Designing an antibody Fv against acetyl-CoA acetyltransferase

Target, acetyl-CoA acetyltransferase from Acetobacteraceae (possibly a single domain): MALTLQSAPAIATTVHSSDDAAVKAVTEQFATDLAKGDLKAISLLYTGDAKLLPPNATAISGRAAILTYFKKNLRPDLVARAKFSHYEIYGGGDAATSMSEMEMYDGKGRVVERGRQIIVLIKQGGEWKIHRDMWSDNTPTMACN

Starting Fv, numbered sequentially along each chain: VH: EVQLVESGGGLIQPGGSLRLSCAASGFEDNDDEGSWVRQAPGKGLEWVSVIYSVGSTYYADSVKGRFTISRDNSKNTLYLQMSSLRAEDTAVYYCARLTFTGEIYWGQGTMVTVSS VL: DIQMTQSPFTLSASVGDRVTITCRASQSTGLPYNWYQQKPGKAPKLLIYAADDRASGVPSRFSGSESGTDFTLTISSLQPEDFATYYCQQFFNDPWTFGQGTKVEIK

Modelled complex:
């Protein structure tokens, strides 16, 4: 019984866990900044040449275009809060991926968007930043019938 | 207060090379995107190239492999190295800089004429 | 690439007229576009960004709107200084693309 407990190489796993926490923290910072309505701070979580890959639209290239997208689509009067859950994080060192489930809420706590997100992150100047951001939208769309 | 001044244009023979410069003043950070946009006489605006703040570059298909955009942040200057010039490259070349907040500034342009 | 189709190509108008210029994108970006004014021998001047936000110092007679892939620049009462060429532009996707231009001429 004591052999199996002492032979576990938990130390090596712990070193890679610190990258996972730092990568997760970027998405959690997105939620924090959204709750403040600070779209400029959100855009700074992205690399200068990042791309958004929204459903049913072309890619949005560069941080300035991304901020313009957020001003239109994350307007503070319509979206008050975001929740990210079920993280799966792979990689580390200089590049990582993070997958999560997301929900967006208005000021009355109603869900206004649900989806799944996968992001590519790269490390720039010691900081993890979002380089590619793709999501699906599983919020039911009201069809004109 | 932001000023962009292009230089380096002129008359050149086909197959020749030129280097355009765009000196900026009034910018205080390096988060902007730098672009070159050209306008042939009597024609509309055509995007040529972009360099992002982090150094990545993209080019119009018509100039790929012949033109190179670069930037020197210590001099606050954009460059366009043009080689293998053709008659269809004849245009006024504008530099443009797009700020983080979506404002765009243009230089006054420099004329490049490619003629035998 | 996103193609920008601008109409009309040329427009003749008198001072005081309401002028409307339309730009259609070949596919949706989910984002509104920019409008520029250009006078002969001068660099383009930003008028409208993000479809409906006037740039600093631009008179209120200039306005922009969008519907789907259609973007509209309106000059509510044309002034003598408004005779120029106007361009729409997308800057959200590489490469940037411009409309062909609309020349507004005195009637």
């Amino acid at each position: 019984m004591a052999l199996t407990l002492q032979s576990a190489p938990a130390i090596a796993t712990t070193v890679h866990s610190s990258d996972d926490a730092a990568v997760k923290a970027v998405t959690e910072q997105f939620a924090t900044d959204l709750a403040k309505g600070d779209l400029k701070a959100i855009s700074l979580l992205y690399t200068g040449d990042a791309k958004l890959l929204p459903p049913n639209a072309t890619a949005i290239s560069g941080r300035a275009a991304i901020l313009t997208y957020f001003k239109k689509n994350l307007r503070p009067d319509l979206v008050a809060r975001a929740k990210f859950s079920h993280y799966e994080i792979y990689g580390g060192g200089d590049a990582a991926t993070s997958m999560s489930e997301m929900e967006m809420y208005d000021g009355k706590g109603r869900v206004v968007e649900r989806g799944r997100q996968i992001i590519v992150l790269i490390k720039q100047g010691g900081e993890w930043k979002i380089h590619r951001d793709m999501w699906s939208d599983n919020t039911p769309t009201m069809a004109c019938n | 207060e932001v000023q962009l001044v292009e230089s380096g244009g002129g008359l050149i023979q086909p197959g020749g090379s030129l280097r355009l410069s765009c000196a900026a003043s009034g910018f205080e950070d390096n988060d902007d995107e730098g672009s070159w946009v050209r306008q042939a006489p009597g024609k509309g605006l055509e995007w040529v190239s972009v360099i992002y703040s982090v150094g990545s570059t993209y080019y119009a298909d018509s100039v790929k492999g012949r033109f190179t955009i670069s930037r020197d942040n210590s001099k606050n200057t954009l460059y366009l190295q043009m080689s293998s010039l053709r008659a269809e490259d004849t245009a006024v070349y504008y530099c443009a800089r797009l700020t983080f907040t979506g404002e765009i500034y243009w230089g006054q342009g420099t004329m490049v004429t490619v003629s035998s | 690439d996103i193609q920008m189709t601008q109409s009309p190509f040329t427009l003749s108008a008198s001072v005081g007229d309401r002028v409307t210029i339309t730009c259609r994108a070949s596919q949706s970006t989910g984002l509104p576009y920019n409008w520029y004014q250009q006078k002969p021998g001068k660099a383009p001047k930003l008028l409208i960004y993000a479809a409906d936000d006037r740039a600093s110092g631009v008179p209120s007679r200039f306005s922009g709107s969008e519907s789907g892939t259609d973007f509209t620049l309106t000059i509510s009462s044309l002034q003598p200084e408004d005779f120029a060429t106007y361009y729409c532009q997308q800057f959200f996707n590489d490469p940037w693309t411009f409309g062909q231009g609309t020349k507004v001429e005195i009637k």

All structures here are modeled, so every effect on binding is a prediction rather than a measurement.

1. The first variant combines VH E33→H, Y52→L and L98→N. In the starting design, E33 (CDR-H1) grazes target G48 and G62–A64, Y52 (CDR-H2) lies against target G48, D49 and G62, and L98 (CDR-H3) rests on target A64. Computed binding goes down sharply, and the starting design is kept. The variant has no reliable placement on the target, so its contacts cannot be read. Losing a charge, a ring and a nonpolar contact together may be too much for one patch.

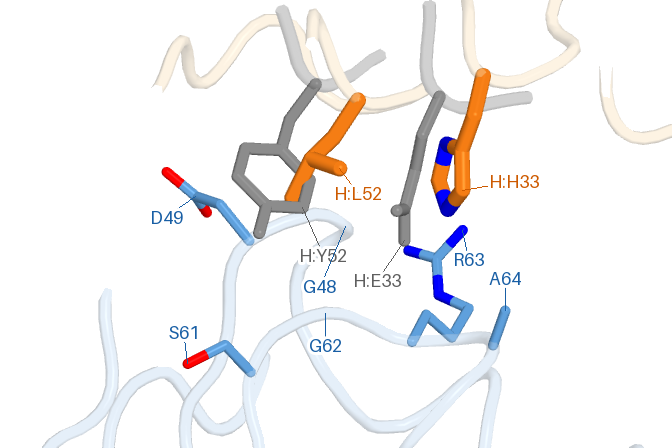
VH E33→H and Y52→L, overlaid on the starting pose near target G48, D49 and G62–A64, with old side chains gray, new ones orange and target residues blue. Here and below, any dashes link polar atoms that lie close in one sampled model; the description keeps to bonds found in a majority of the models.

2. VH V54→N changes a CDR-H2 valine that leans on D49, in a target loop. The change is predicted to improve binding, and this becomes the best design so far. N54 hydrogen-bonds to D49 and also reaches target G48, while VH Y58 gains a hydrogen bond to D49. An amide can donate to a carboxylate where valine cannot, which probably explains the gain.

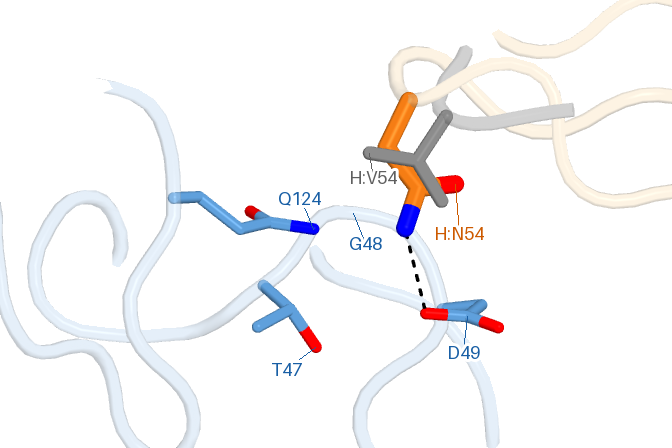
VH V54→N beside target G48 and D49.

3. Next come VL F92→A and D94→E, both in CDR-L3. F92 lies against target A65 and T68 and makes a backbone-to-backbone hydrogen bond with target S61. D94 forms a salt bridge with target K51 and hydrogen-bonds to S61. The pair comes out far ahead in the prediction and is carried forward. A92 gives up the ring contacts but keeps the backbone bond, and E94 keeps only the salt bridge. Nearby, VL S28 and L31 gain hydrogen bonds to target T58 and K72, respectively. Removing the ring may let CDR-L1 settle better, though the two changes cannot be separated.

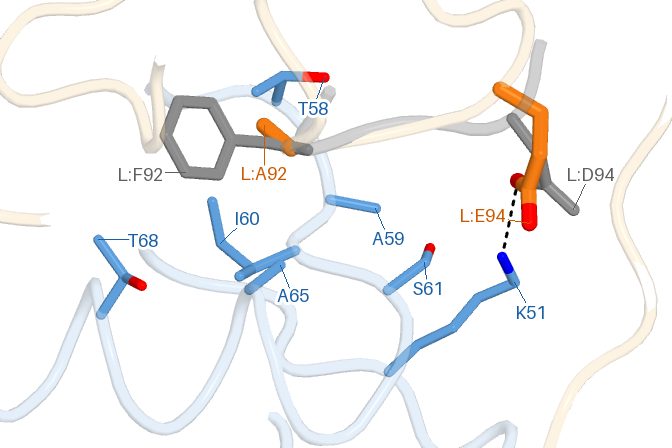
VL F92→A and D94→E with target K51, T58–S61, A65 and T68.

4. This variant makes VL G30→T and F91→W. G30 (CDR-L1) only brushes target K72, while F91 (CDR-L3) covers A64, A65 and T68 on a target helix. Computed binding is essentially unchanged, and variant 3 remains the best design so far. W91 covers the same residues, and T30 just reaches target Y69. VL D52 gains a salt bridge to K72 and VL N93 a hydrogen bond to target K51, but the new CDR-L1 hydrogen bonds disappear. These gains and losses may cancel.

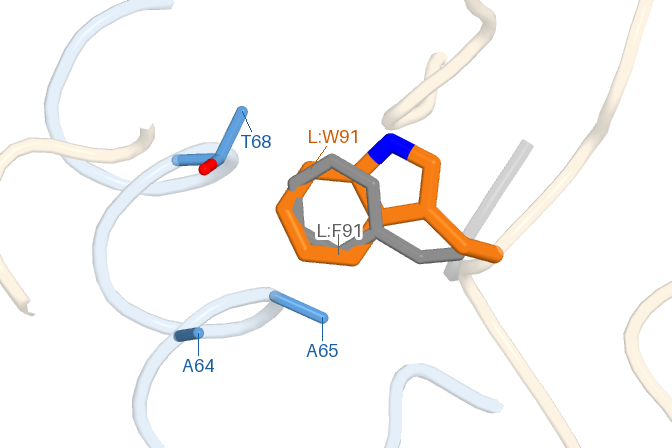
VL F91→W over target A64, A65 and T68.

5. VH L98→F is combined with VL L31→N and F91→I. L98 touches target A64, L31 hydrogen-bonds through its backbone to target K72, and F91 sits over target A64, A65 and T68. The combination is computed to be unfavorable and is dropped. F98 still meets only A64, N31 touches K72 without the hydrogen bond, and I91 makes just faint contact with target S61 and A65. Thinner coverage of the helix may contribute, but no single change can be blamed.

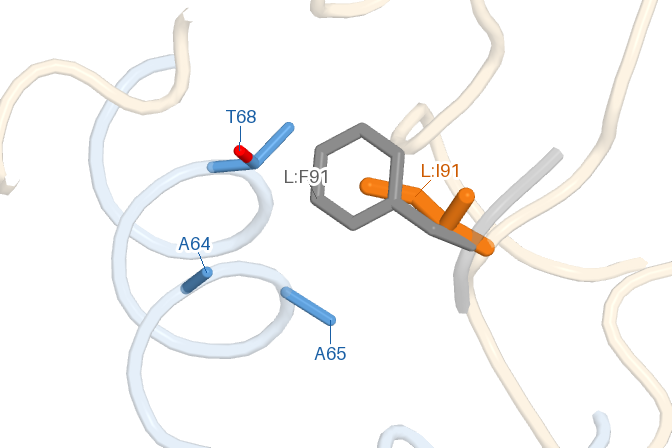
VL F91→I near target A64, A65 and T68.

6. Phenylalanine enters both first CDRs, as VH D31→F and VL P32→F. D31 forms a salt bridge with target R63, and P32 nestles against target I60, A65 and T68. The variant falls far behind in the prediction and is discarded. Its position on the target is too uncertain to assign contacts. Plausibly, R63 loses a polar partner, or a large ring fits poorly where the compact proline sat.

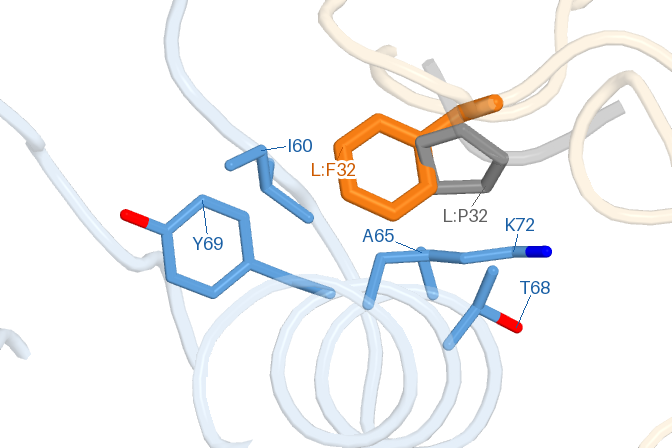
VL P32→F among target I60, A65, T68, Y69 and K72.

7. The changes are VH F100→L with VL N93→D and E94→Q. F100 (CDR-H3) lies against target K40, L44 and R63. N93 touches target A59 and hydrogen-bonds to target S61, while E94 pairs with target K51. Computed binding goes up, making this the best design so far. L100 keeps the contacts of the ring it replaces. D93 retains those of the asparagine and takes over the K51 salt bridge, leaving Q94 only lightly engaged. Position 93 may be the better place for the charge, although the leucine could also contribute.

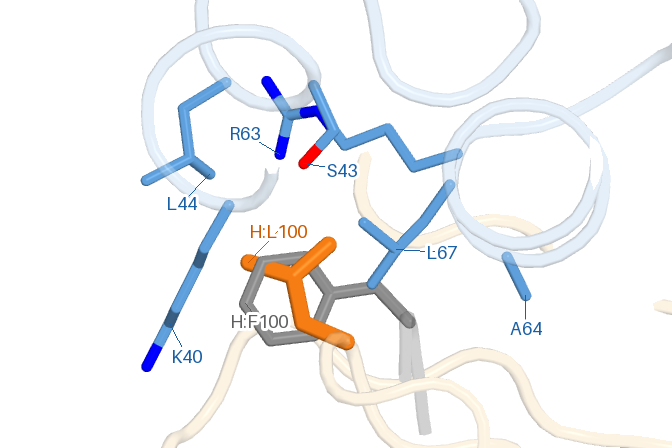
VH F100→L with target K40, L44, R63 and L67.

8. Three VH changes follow: N30→D, E33→D and L98→T. N30 has no lasting contact with the target, E33 now hydrogen-bonds to the backbone of target R63 and A64, and L98 rests on A64. The set is predicted to be harmless but no better, so variant 7 stays. Neither aspartate engages the target, and T98 only grazes A64. D33 is presumably too short to reach the backbone. A regained hydrogen bond from VH Y58 to target D49 may compensate, or the lost contacts may matter little.

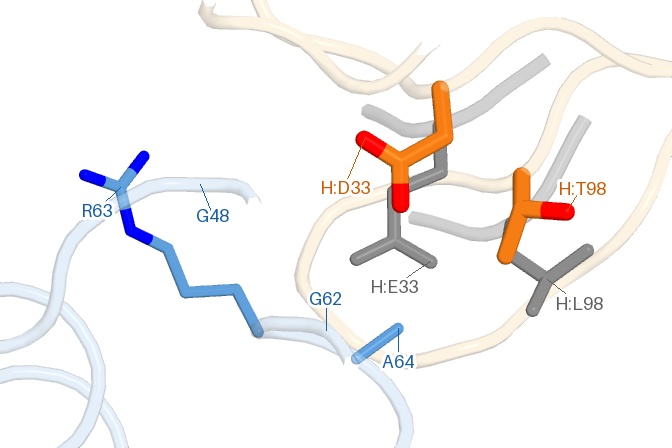
VH E33→D and L98→T near target G48 and G62–A64.

9. Here VH Y52→R and S53→T accompany VL F91→W. Y52 lies across target G48, D49 and G62, S53 hydrogen-bonds to target R63, and F91 covers target A64, A65 and T68. The changes are predicted to impair binding and are not kept. R52 touches D49 and target S61 but forms no salt bridge, T53 loses the bond to R63, and VH E33 loses its hydrogen bonds to the target backbone. W91 keeps the helix contacts and was tolerated in variant 4, so the VH changes are the likelier cause.

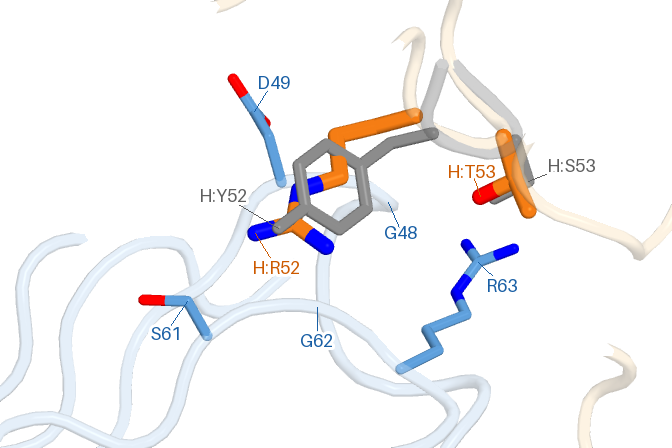
VH Y52→R and S53→T with target G48, D49 and S61–R63.

10. VH T57→A is paired with VL Q94→E. T57 (CDR-H2) makes no regular contact with the target, and Q94 skims target K51 and S61. The prediction shows no real difference, and variant 7 is retained. A57 stays out of contact, while E94 restores its salt bridge to K51. With VL D93 already serving that lysine, another acid apparently adds little.

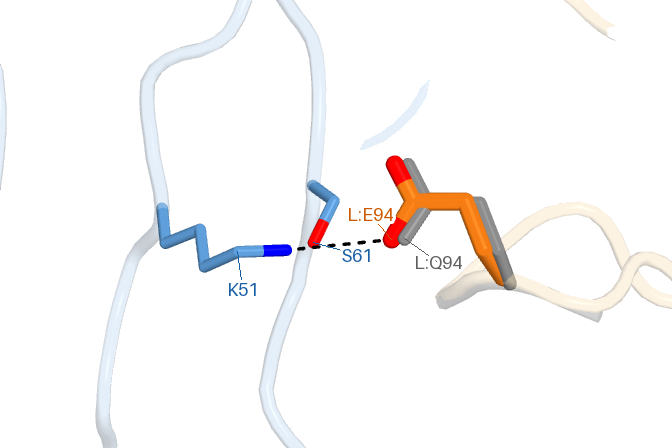
VL Q94→E beside target K51 and S61.

11. This variant carries VH D31→Q and VL F91→V. At this stage D31 only brushes target L44 and R63, and F91 lies over target A64, A65 and T68. Computed binding holds level, so neither change is adopted. Q31 rests on L44 and hydrogen-bonds to R63. V91 keeps just a light touch on A65, while VL L31 picks up contact with target I60 and A65. A ring at 91 therefore seems dispensable, at least when other residues make new contacts.

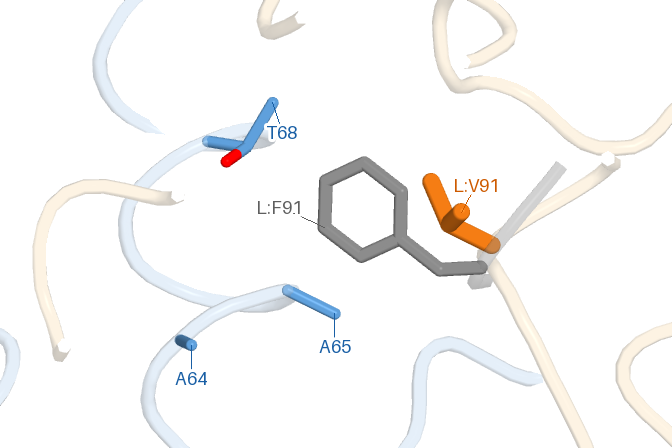
VL F91→V near target A64, A65 and T68.

12. VH Y52→G, made alone, removes the side chain that spans target G48, D49 and G62. It is predicted to be very harmful and is rejected. G52 no longer engages the target, VH N54 loses contact with G48, and VH E33 loses its hydrogen bonds to the backbone of target R63 and A64. Glycines leave the target's backbone exposed, a good surface for a flat ring, and the tyrosine probably also steadies its neighbors. This fits the losses in the variants carrying leucine or arginine here.

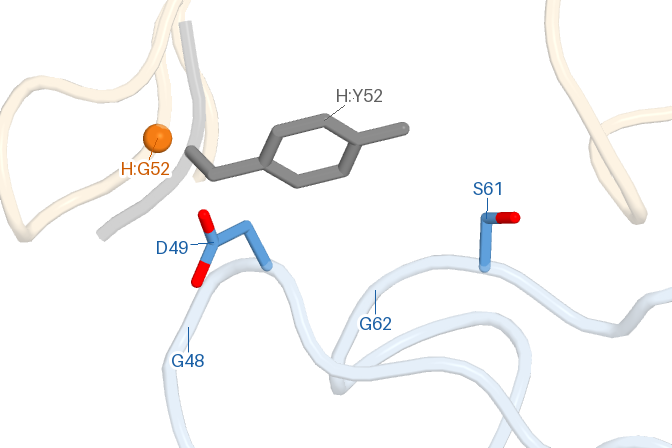
VH Y52→G opposite target G48, D49, S61 and G62.

13. The changes are VL L31→E and D93→M. L31 lightly touches target T58 and K72. D93 forms the salt bridge with target K51, hydrogen-bonds to target S61 and contacts target A59. The variant comes out behind in the prediction, leaving variant 7 in place. E31 gains a salt bridge to K72 and lies against target T68 and Y69, but M93 merely grazes T58 and A59. Losing the polar bonds at 93 likely outweighs that gain, especially as Q94 offers K51 no charge.

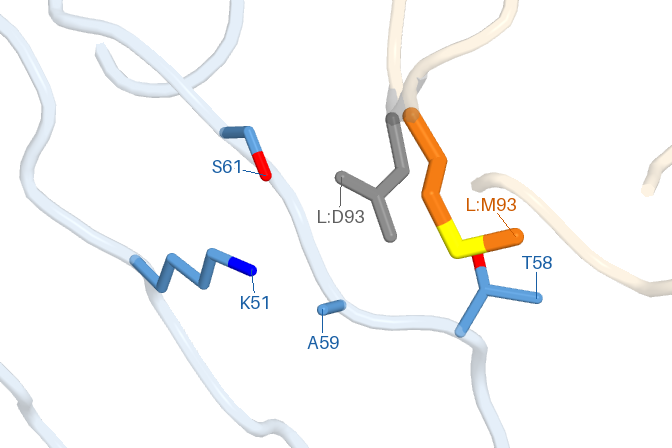
VL D93→M with target K51, T58, A59 and S61.

14. VH G102→Y is combined with VL A92→Q. G102 (CDR-H3) has no sustained contact with the target, and A92 holds target S61 by a backbone-to-backbone hydrogen bond. The pair is computed to be favorable and is kept. Y102 reaches L67 and K71 on the target helix. Q92 preserves the S61 bond, touches target I60, and hydrogen-bonds to target T58 and the backbone of T58 and A59. VL E66 loses a salt bridge to target K72. Both new side chains add contacts, so either may account for the gain.

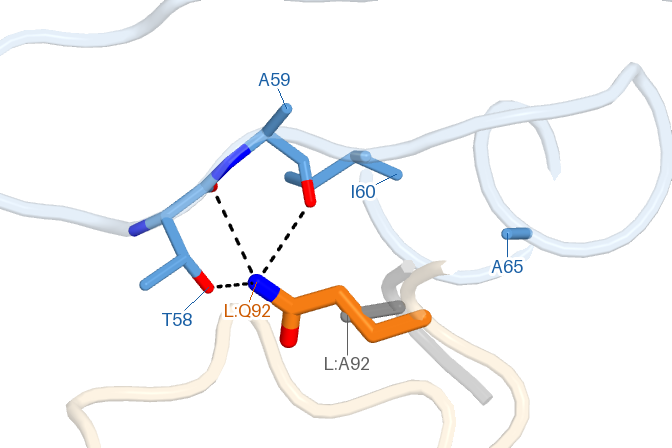
VL A92→Q with target T58, A59, I60 and A65.

Variant 14 is the best design overall, with a confidently modeled interface and predicted binding far better than the start. It carries VH V54→N, F100→L and G102→Y, and VL F92→Q, N93→D and D94→Q.

Final Fv: VH: EVQLVESGGGLIQPGGSLRLSCAASGFEDNDDEGSWVRQAPGKGLEWVSVIYSNGSTYYADSVKGRFTISRDNSKNTLYLQMSSLRAEDTAVYYCARLTLTYEIYWGQGTMVTVSS VL: DIQMTQSPFTLSASVGDRVTITCRASQSTGLPYNWYQQKPGKAPKLLIYAADDRASGVPSRFSGSESGTDFTLTISSLQPEDFATYYCQQFQDQPWTFGQGTKVEIK

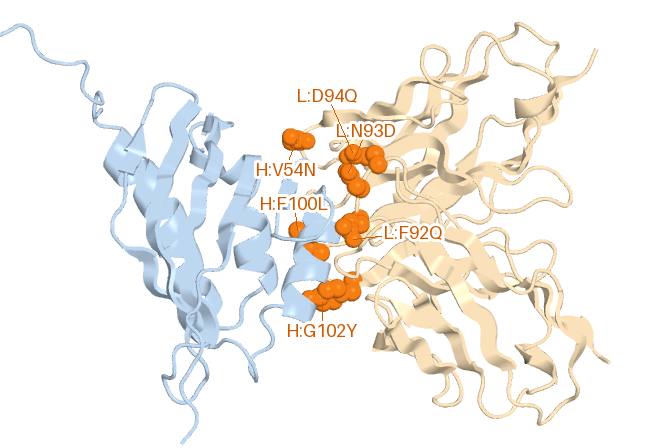
The final complex, with the target pale blue, the binder pale orange and side chains that differ from the start as orange spheres.

Against this target, the predictions favor a tyrosine at VH 52, lying over target G48, D49 and G62, and a hydrogen-bond donor such as asparagine at VH 54 for D49. These are the clearest preferences, since both positions were changed alone.

The other preferences rest on combined changes or modeled contacts. In CDR-H3, leucine at VH 100 suits the patch of target K40, L44, R63 and L67, and tyrosine at VH 102 extends coverage to K71. In CDR-L3, the predictions favor glutamine at VL 92 along the target's T58–S61 loop and aspartate at VL 93 for K51 and S61. Acids also meet the other basic target residues: VH D29 pairs with K40, VH D31 with R63, and VL D52 and D53 with the K71–K72 pair. VL 91 tolerates more than one size of nonpolar side chain, and a second acid for K51 brings no predicted benefit.

The predictions argue most strongly against removing VH Y52. They also discourage, less certainly, a nonpolar residue at VL 93 and bulky rings introduced together at VH 31 and VL 32.